# Reshaping a minibinder for a Sulfobacillus NUDIX protein

The target is a NUDIX domain-containing protein from Sulfobacillus.

Target sequence: MKPPVAKGTIQCPDLSGRLGTYDAKEVRFRPAAYGLLVRNGQLLMARSRFTGLWDFPGGGVEPFELLPEGMAREFQEETGLNVAVGSLLHVADGFIAMFGHPFHSLRFYYRCQLTDTSSDQLVHDPGEVTELRWWPLDEAPVYAMHSSDRDALNHLQATLS

Starting minibinder sequence: MSRKQRKLTALADALTDASEIASELIIDAYVAGDYEAQQRVKGIKRSLRDAWNDVQKELKRLS

Nothing here was measured at the bench: all structures and outcomes are computed predictions.

## Step 1: Ser23Leu, Gln38Tyr, Trp52Tyr

With Ser23Leu, Gln38Tyr and Trp52Tyr, the binder is predicted to hold the target more avidly than the starting design does. On the binder's first helix, Leu23 gives up serine's hydrogen bond to target Glu128 but packs against that residue and Phe50, as well as Phe99. A hydrophobic side chain plausibly suits these aromatic neighbors.

On the second helix, Tyr38 rests against target Glu62 where glutamine made a hydrogen bond, and Tyr52 keeps tryptophan's contacts with target His124 and Pro126. Binder Tyr30 loses its bond to the backbone of target Phe29. No change can be credited alone, and all three carry forward.

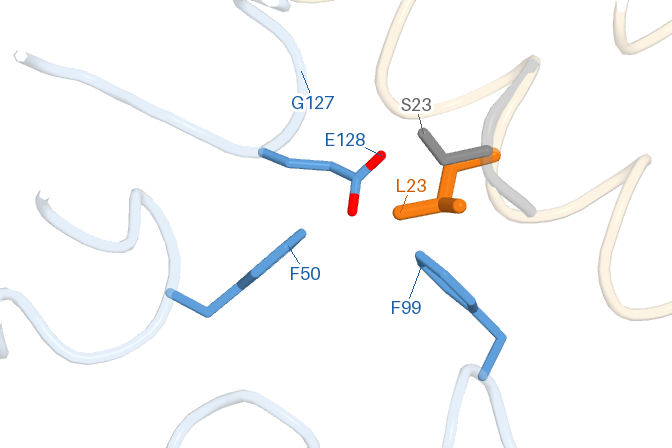
Ser23Leu beside target Phe50, Phe99 and Glu128, with the old side chain in gray, the new one in orange and target residues in blue. Only one of the repeated predictions is pictured each time, with dashes for its possible hydrogen bonds; the description keeps to bonds found in a majority of the models.

## Step 2: Tyr52Asp, Asn53Ile

Introducing Tyr52Asp and Asn53Ile is expected to lower binding compared with the best design so far. The short Asp52 reaches target Pro126 but not His124. Ile53 still touches target Val123, but its side chain cannot replace asparagine's hydrogen bond to the His124 backbone. Binder Arg49 also leaves target His124, and binder Lys42 loses its salt bridge to target Glu74. A looser grip on the His124 loop is a likely cause, and neither change is kept.

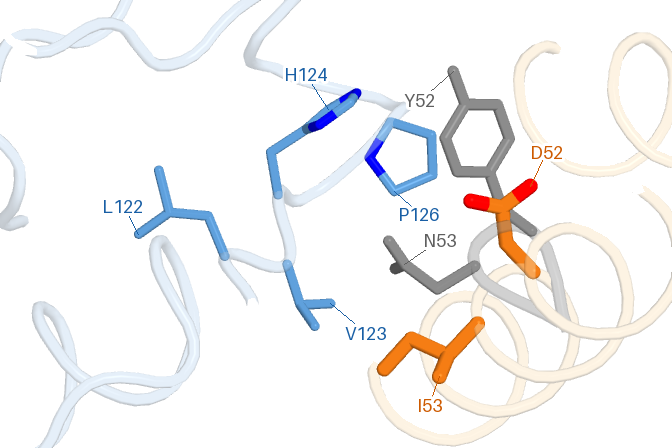
Tyr52Asp and Asn53Ile with target Val123, His124 and Pro126.

## Step 3: Val31Tyr, Lys42Arg, Arg49Tyr, Lys57Gln

Together, Val31Tyr, Lys42Arg, Arg49Tyr and Lys57Gln are predicted to strongly disfavor complex formation. The variant cannot be placed reliably on the target, so only the old contacts offer clues. Binder Arg49 lies along the target loop from Val123 to Pro126 and bonds to the Glu77 backbone, a reach that a rigid tyrosine may not reproduce. Tyr31 might also crowd target Arg28, His101 and Phe103, where valine fits. The step 1 design stays.

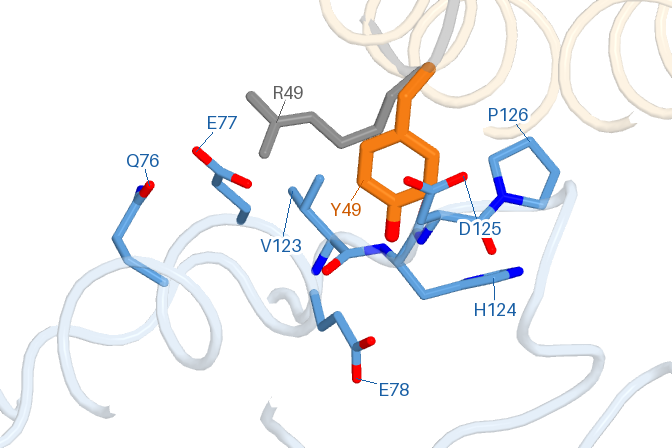
Arg49Tyr, overlaid on the earlier design's pose, near target Glu77 and Val123 to Pro126.

## Step 4: Tyr30Lys, Lys45Asn, Tyr52Phe

Relative to the best design so far, Tyr30Lys, Lys45Asn and Tyr52Phe make a poorer predicted binder. Lys30 gains a salt bridge to target Glu62 but gives up tyrosine's packing against Phe103. Asn45, shorter and neutral, loses the salt bridges to target Asp125 and Glu128, and binder Ser19 also lets go of Asp125. Since Phe52 preserves the contacts with target His124 and Pro126, the other two changes look more suspect. All three are dropped.

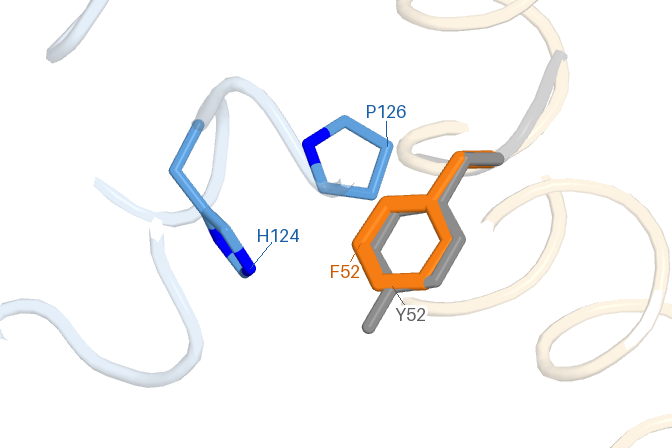
Tyr52Phe next to target His124 and Pro126.

## Step 5: Tyr52Ile, Asn53Leu

If the binder takes on Tyr52Ile and Asn53Leu, it is expected to bind less strongly. Both new side chains touch target Pro126, and Leu53 also meets Val123, but neither engages His124. On the first helix, binder Ser19 loses its hydrogen bonds to target Asp125 and Gly127. As in step 2, the loop seems to prefer a ring paired with a polar neighbor, and the changes are discarded.

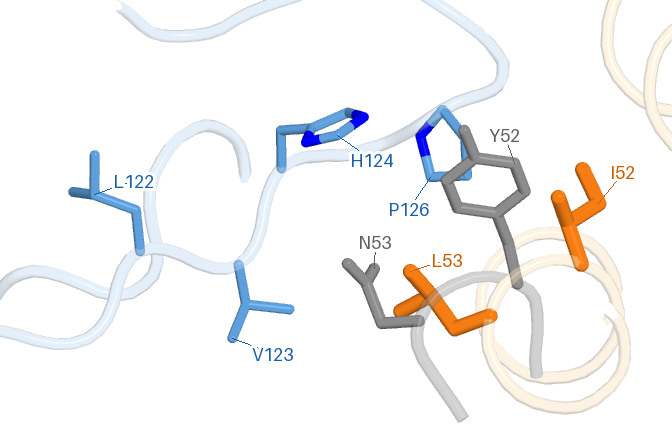
Tyr52Ile and Asn53Leu with target Val123, His124 and Pro126.

## Step 6: Glu20Met, Leu23Ser, Lys42Arg, Asn53His

With Glu20Met, Leu23Ser, Lys42Arg and Asn53His, the prediction is that the binder may well bind much as before. Met20 stays against target Arg49 and Gly127, though without the salt bridge to that arginine. Ser23 trades some packing for its original hydrogen bond to target Glu128, and Arg42 pairs with target Glu77 instead of Glu62 and Glu74. His53 preserves the bond to the target's His124 backbone. These exchanges may be small or may cancel out, and the step 1 design remains.

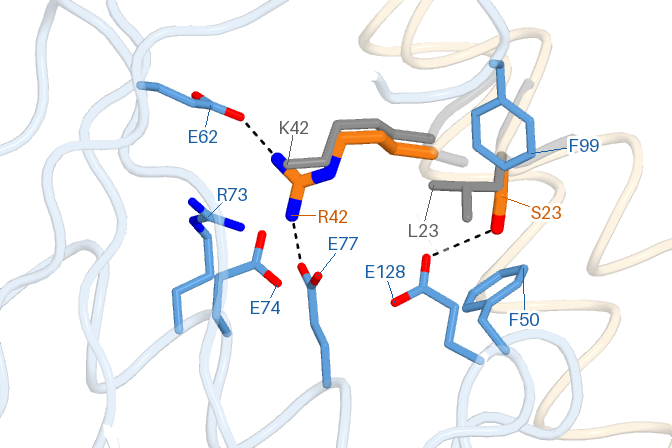
Lys42Arg and Leu23Ser among target Phe50, Glu62, Glu74, Glu77, Phe99 and Glu128.

## Step 7: Thr16Trp, Val31Met, Arg46Lys, Tyr52Met

The binder with Thr16Trp, Val31Met, Arg46Lys and Tyr52Met should, by prediction, bind far less avidly than the best design so far. No trustworthy arrangement of the complex emerges, so explanations are tentative. Tryptophan may be too large for threonine's place against target Arg49 and Pro126. Met52 removes the ring beside target His124, and Lys46 may alter a salt bridge to target Glu77. None of the changes is kept.

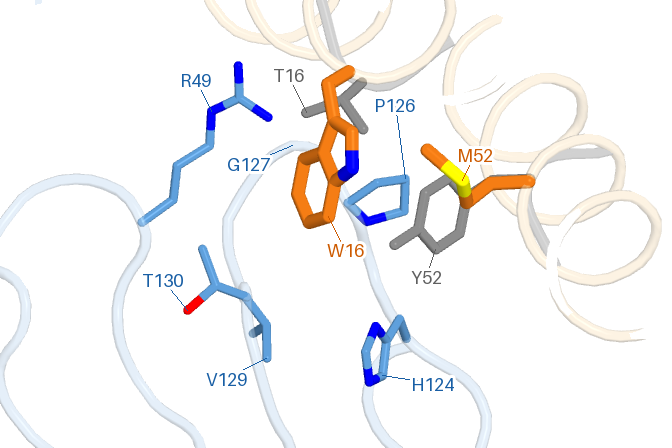
Thr16Trp and Tyr52Met near target Arg49, His124, Pro126 and Gly127.

## Step 8: Tyr35Trp, Gln39His

Introducing Tyr35Trp and Gln39His is predicted to raise binding. Both sit early in the binder's second helix. The broader Trp35 ring covers target Pro63 as well as Phe64, while His39 hydrogen bonds to target Glu62, which glutamine only grazed. Binder Lys42 switches from target Glu62 to Glu77, and binder Arg49 gains a bond to the target's Gln76 backbone. Added ring packing and better polar pairing could both contribute. The two changes join the best design so far.

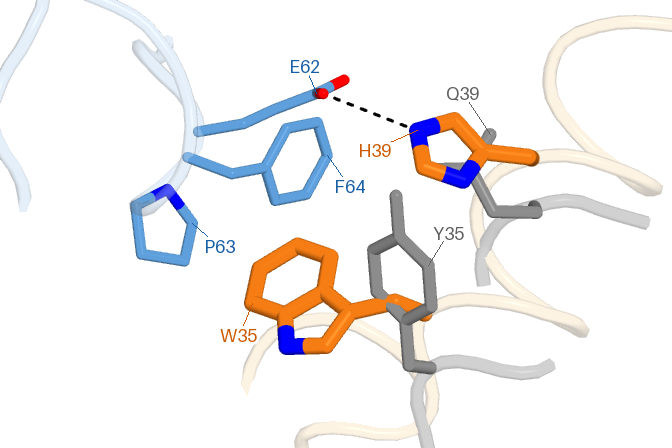
Tyr35Trp and Gln39His beside target Glu62, Pro63 and Phe64.

## Step 9: Lys4Thr, Ser63Ala

Lys4Thr and Ser63Ala leave predicted complex formation essentially unaffected. They lie at opposite ends of the binder's sequence, and neither position has a lasting contact with the target before or after, which probably explains the indifference. The step 8 design stays.

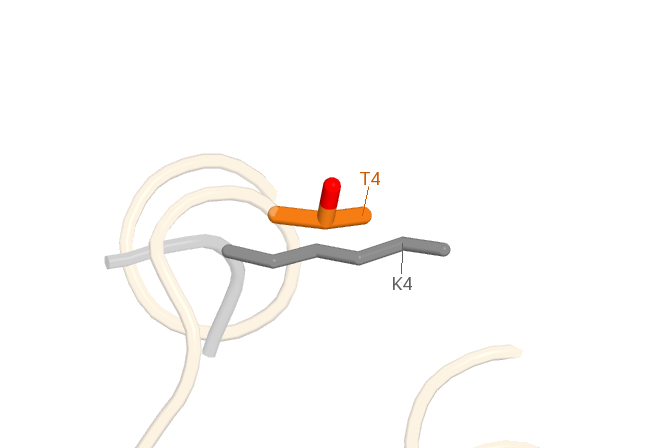
Lys4Thr, with no target residue near enough to draw.

## Step 10: Leu23Lys, Val31Ala, Tyr52Lys

Against the best design so far, Leu23Lys, Val31Ala and Tyr52Lys make a far poorer predicted binder, with no dependable position on the target. Lys23 would bring a charge to target Phe50 and Phe99, and Lys52 would replace the ring against target His124 and Pro126. Ala31 offers less surface to target His101 and Phe103. Disturbing these packing sites together may be too costly, and the set is dropped.

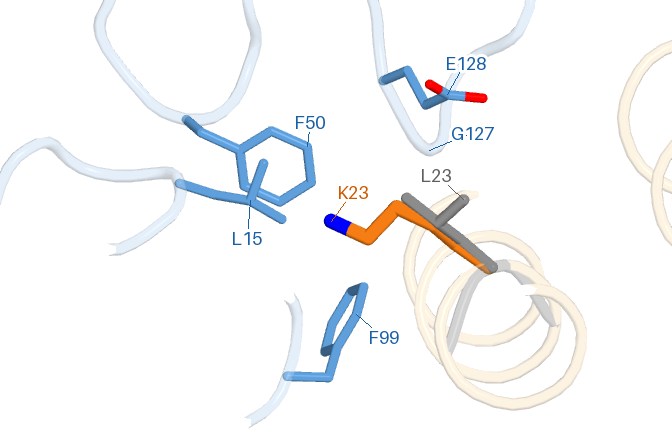
Leu23Lys, overlaid on the earlier design's pose, with target Phe50, Phe99 and Glu128.

## Step 11: Leu23Ser, Tyr30Trp, Trp35Tyr, Lys42Arg

If the binder receives Leu23Ser, Tyr30Trp, Trp35Tyr and Lys42Arg, it is expected to bind much less strongly. Ser23 loses target Phe50, and Trp30 moves from target Arg30 and Phe103 to Glu62 and Pro63. Tyr35 leaves target Phe64 and only brushes Pro63, while binder His39 loses its bond to Glu62.

Arg42 adds a salt bridge to target Glu62, apparently too little to compensate. Ser23 and Arg42 were tolerated in step 6, which points tentatively to binder positions 30 and 35. Nothing carries forward.

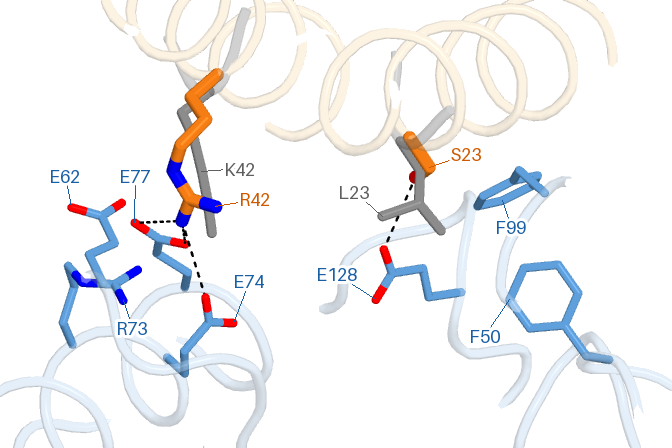
Lys42Arg and Leu23Ser with target Phe50, Glu62, Glu74, Glu77, Phe99 and Glu128.

## Step 12: Leu23Phe, Glu24Tyr, Tyr52Asn

With Leu23Phe, Glu24Tyr and Tyr52Asn, the modelled binder may well bind far less avidly. Phe23 keeps leucine's partners and adds target Met98, and Tyr24 stays against target Phe99. The visible losses lie elsewhere: Asn52 misses target His124, binder Ser19 loses its bond to target Gly127, and binder Arg49 lets go of target Gln76 and Pro126. Extra aromatic packing does not appear to offset this, and the step 8 design stands.

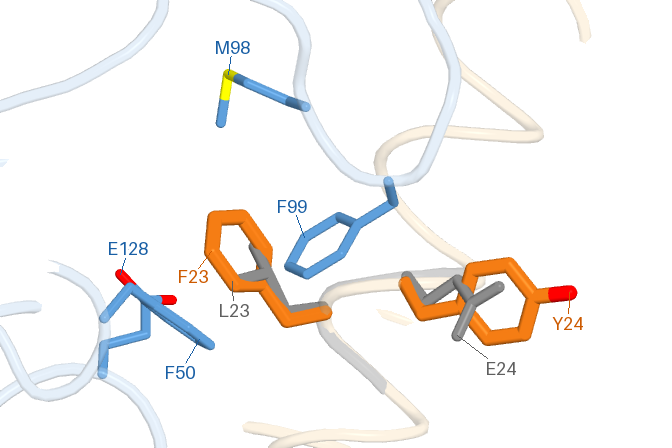
Leu23Phe and Glu24Tyr beside target Phe50, Met98, Phe99 and Glu128.

## Step 13: Gln5Glu, Glu20Met

The binder with Gln5Glu and Glu20Met is expected to bind about as avidly as the best design so far. Binder position 5 makes no persistent contact either way. Glu20 by now only skims target Arg49, Phe50, Phe99 and Gly127, so there seems little to lose when methionine settles against Gly127. Neither change is adopted here.

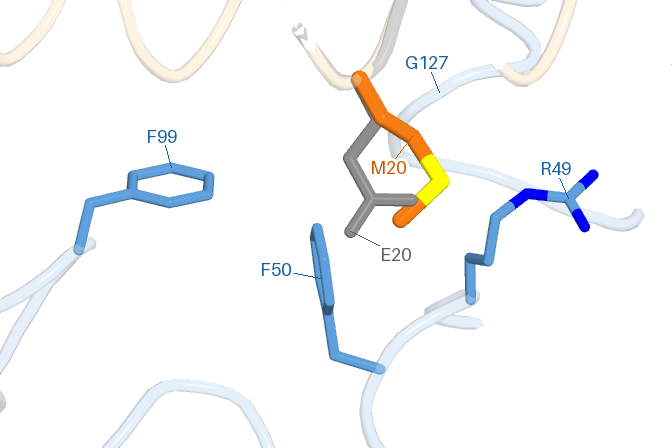
Glu20Met near target Arg49, Phe50, Phe99 and Gly127.

## Step 14: Ser2Thr, Lys4Thr, Arg40Thr

Introducing Ser2Thr, Lys4Thr and Arg40Thr is predicted to leave binding about the same. None of these binder residues, old or new, steadily engages the target, so the positive charges at 4 and 40 seem dispensable. The step 8 design is retained.

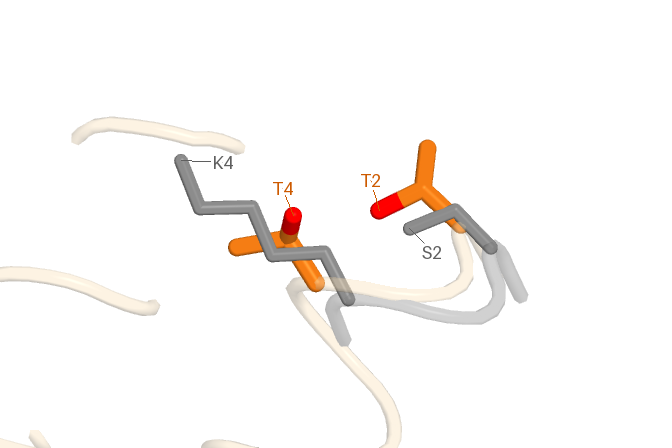
Ser2Thr and Lys4Thr, with no target residue close enough to show.

## Step 15: Leu15Tyr, Glu20Met, Val31Ser, Arg40Thr

Leu15Tyr, Glu20Met, Val31Ser and Arg40Thr together are predicted to favor complex formation. Ser31 gives up valine's contacts with target Arg28, but keeps the packing against His101 and Phe103 and adds a hydrogen bond to His101. Met20 lies against target Arg49 and Gly127. Binder Tyr30 gains a bond to the target's Val61 backbone, while binder Ile27 leaves His101.

Tyr15 and Thr40 have no stable target partners, and Met20 and Thr40 each appeared in earlier neutral variants. That makes the small, polar Ser31 an appealing explanation, though it is never tested alone. All four carry forward.

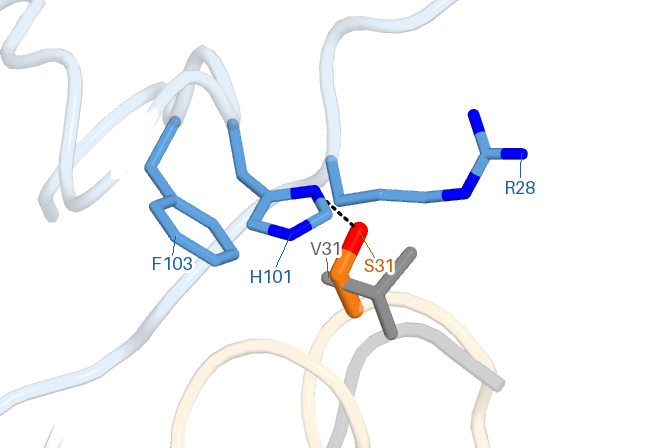
Val31Ser with target Arg28, His101 and Phe103.

## Step 16: Glu24Asp, Tyr52Asn

Relative to the best design so far, Glu24Asp and Tyr52Asn make a far poorer predicted binder. Asp24 keeps both the charge and the contact with target Phe99. Asn52 touches target Pro126 but loses His124. Elsewhere, binder Ser31 leaves target Phe103 and binder Ile27 regains target His101. The parallel with step 12 suggests that losing the ring at 52 is costly, although the shorter Asp24 may contribute. Both are dropped.

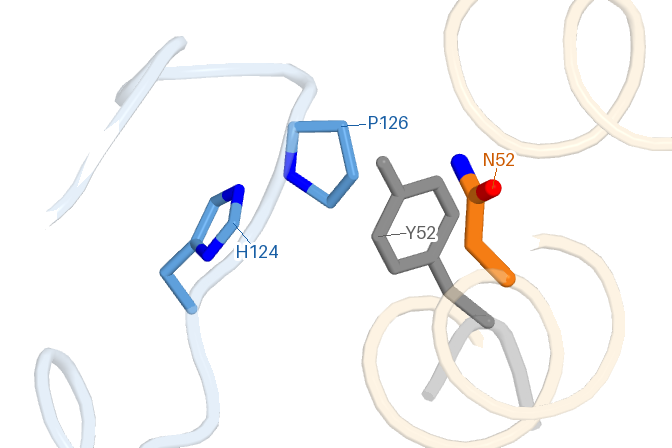
Tyr52Asn next to target His124 and Pro126.

## Step 17: Tyr30Trp, His39Lys, Lys45Arg, Asn53His

If the binder carries Tyr30Trp, His39Lys, Lys45Arg and Asn53His, it is expected to bind less strongly. Trp30 spreads onto target Gly60, Val61 and Glu62 but lacks tyrosine's backbone hydrogen bond. Lys39 loses histidine's contacts with target Glu62 and Phe64, despite a charge that should suit glutamate. Arg45 and His53 maintain their predecessors' interactions, though binder Tyr52 slips off target His124. The lost contacts seem to outweigh the added packing, and the step 15 design stays.

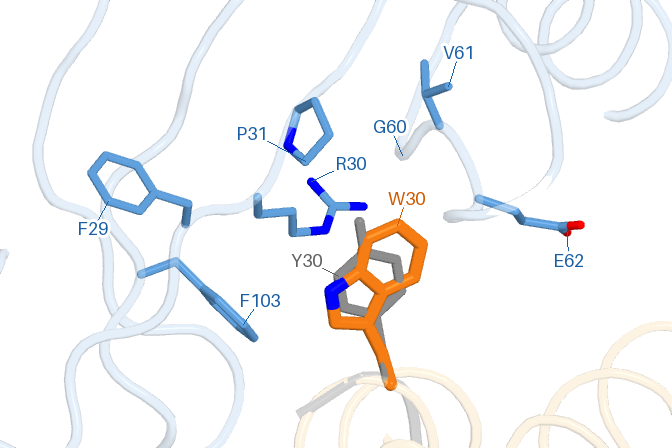
Tyr30Trp among target Arg30, Gly60, Val61, Glu62 and Phe103.

## Step 18: Leu23Arg, Glu24Gly, Asp28Gln, Arg49Lys

With Leu23Arg, Glu24Gly, Asp28Gln and Arg49Lys, the binder may well bind far less avidly, according to a prediction that finds no convincing placement. Arg23 would put a charge beside target Phe50 and Phe99, Gly24 may destabilize the first helix, and Gln28 could disturb a hydrogen bond to target His101. Lys49 lacks arginine's branched head, which probably serves to bond the backbones of target Gln76 and Glu77 together. These possibilities cannot be separated, and the set is discarded.

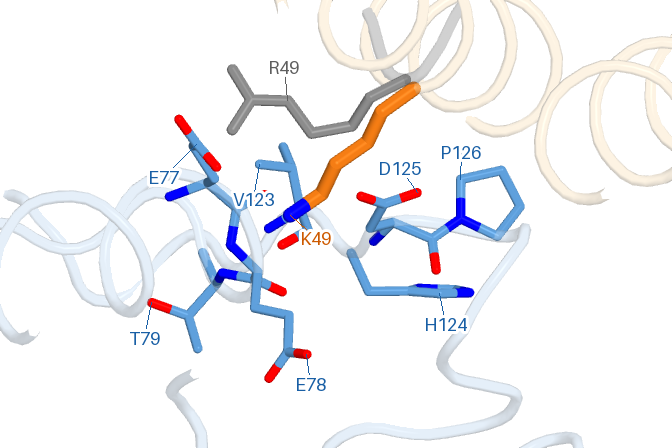
Arg49Lys, overlaid on the earlier design's pose, near target Glu77 and Val123 to Pro126.

## The resulting design

The step 15 design is the best overall. It has a confidently modelled interface and is predicted to bind far better than the starting design. It carries Leu15Tyr, Glu20Met, Ser23Leu, Val31Ser, Tyr35Trp, Gln38Tyr, Gln39His, Arg40Thr and Trp52Tyr.

Final sequence: MSRKQRKLTALADAYTDASMIALELIIDAYSAGDWEAYHTVKGIKRSLRDAYNDVQKELKRLS

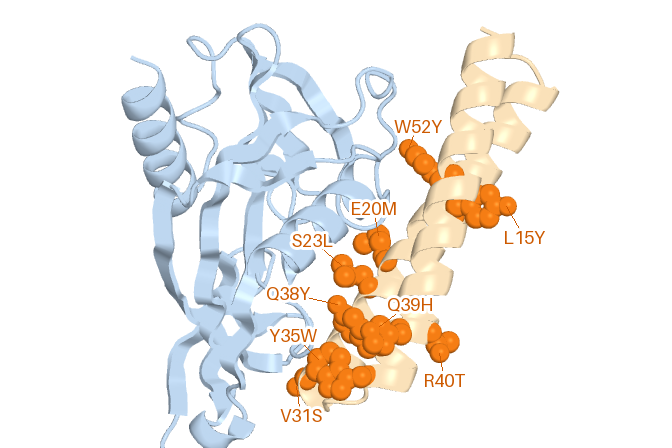
The whole final complex, with the target in pale blue, the binder in pale orange and side chains that differ from the start as orange spheres.

## What this target wants from a binder

Every step combines changes, so preferences at single positions are inferences. Along the target loop from Val123 to Glu128, the predictions favor an aromatic ring at binder position 52, arginine at 49, a positive charge at 45, and hydrogen bonding side chains at 19 and 53.

Against target Phe50, Phe99, His101 and Phe103, they favor hydrophobic binder residues such as Leu23 and Ile27, with Asp28 and a small Ser31 bonding to the histidine. Around target Val61 to Phe64, the favored binder set is Tyr30, Trp35, Tyr38 and His39. Positive charges at binder positions 42 and 46 complement the acidic patch of target Glu74 and Glu77.

The predictions argue against nonaromatic residues at binder position 52, aliphatic ones at 53, a positive charge at 23, and replacing the binder's Arg49 or Tyr30. Changes near the binder's ends, away from the target, are expected to make little difference.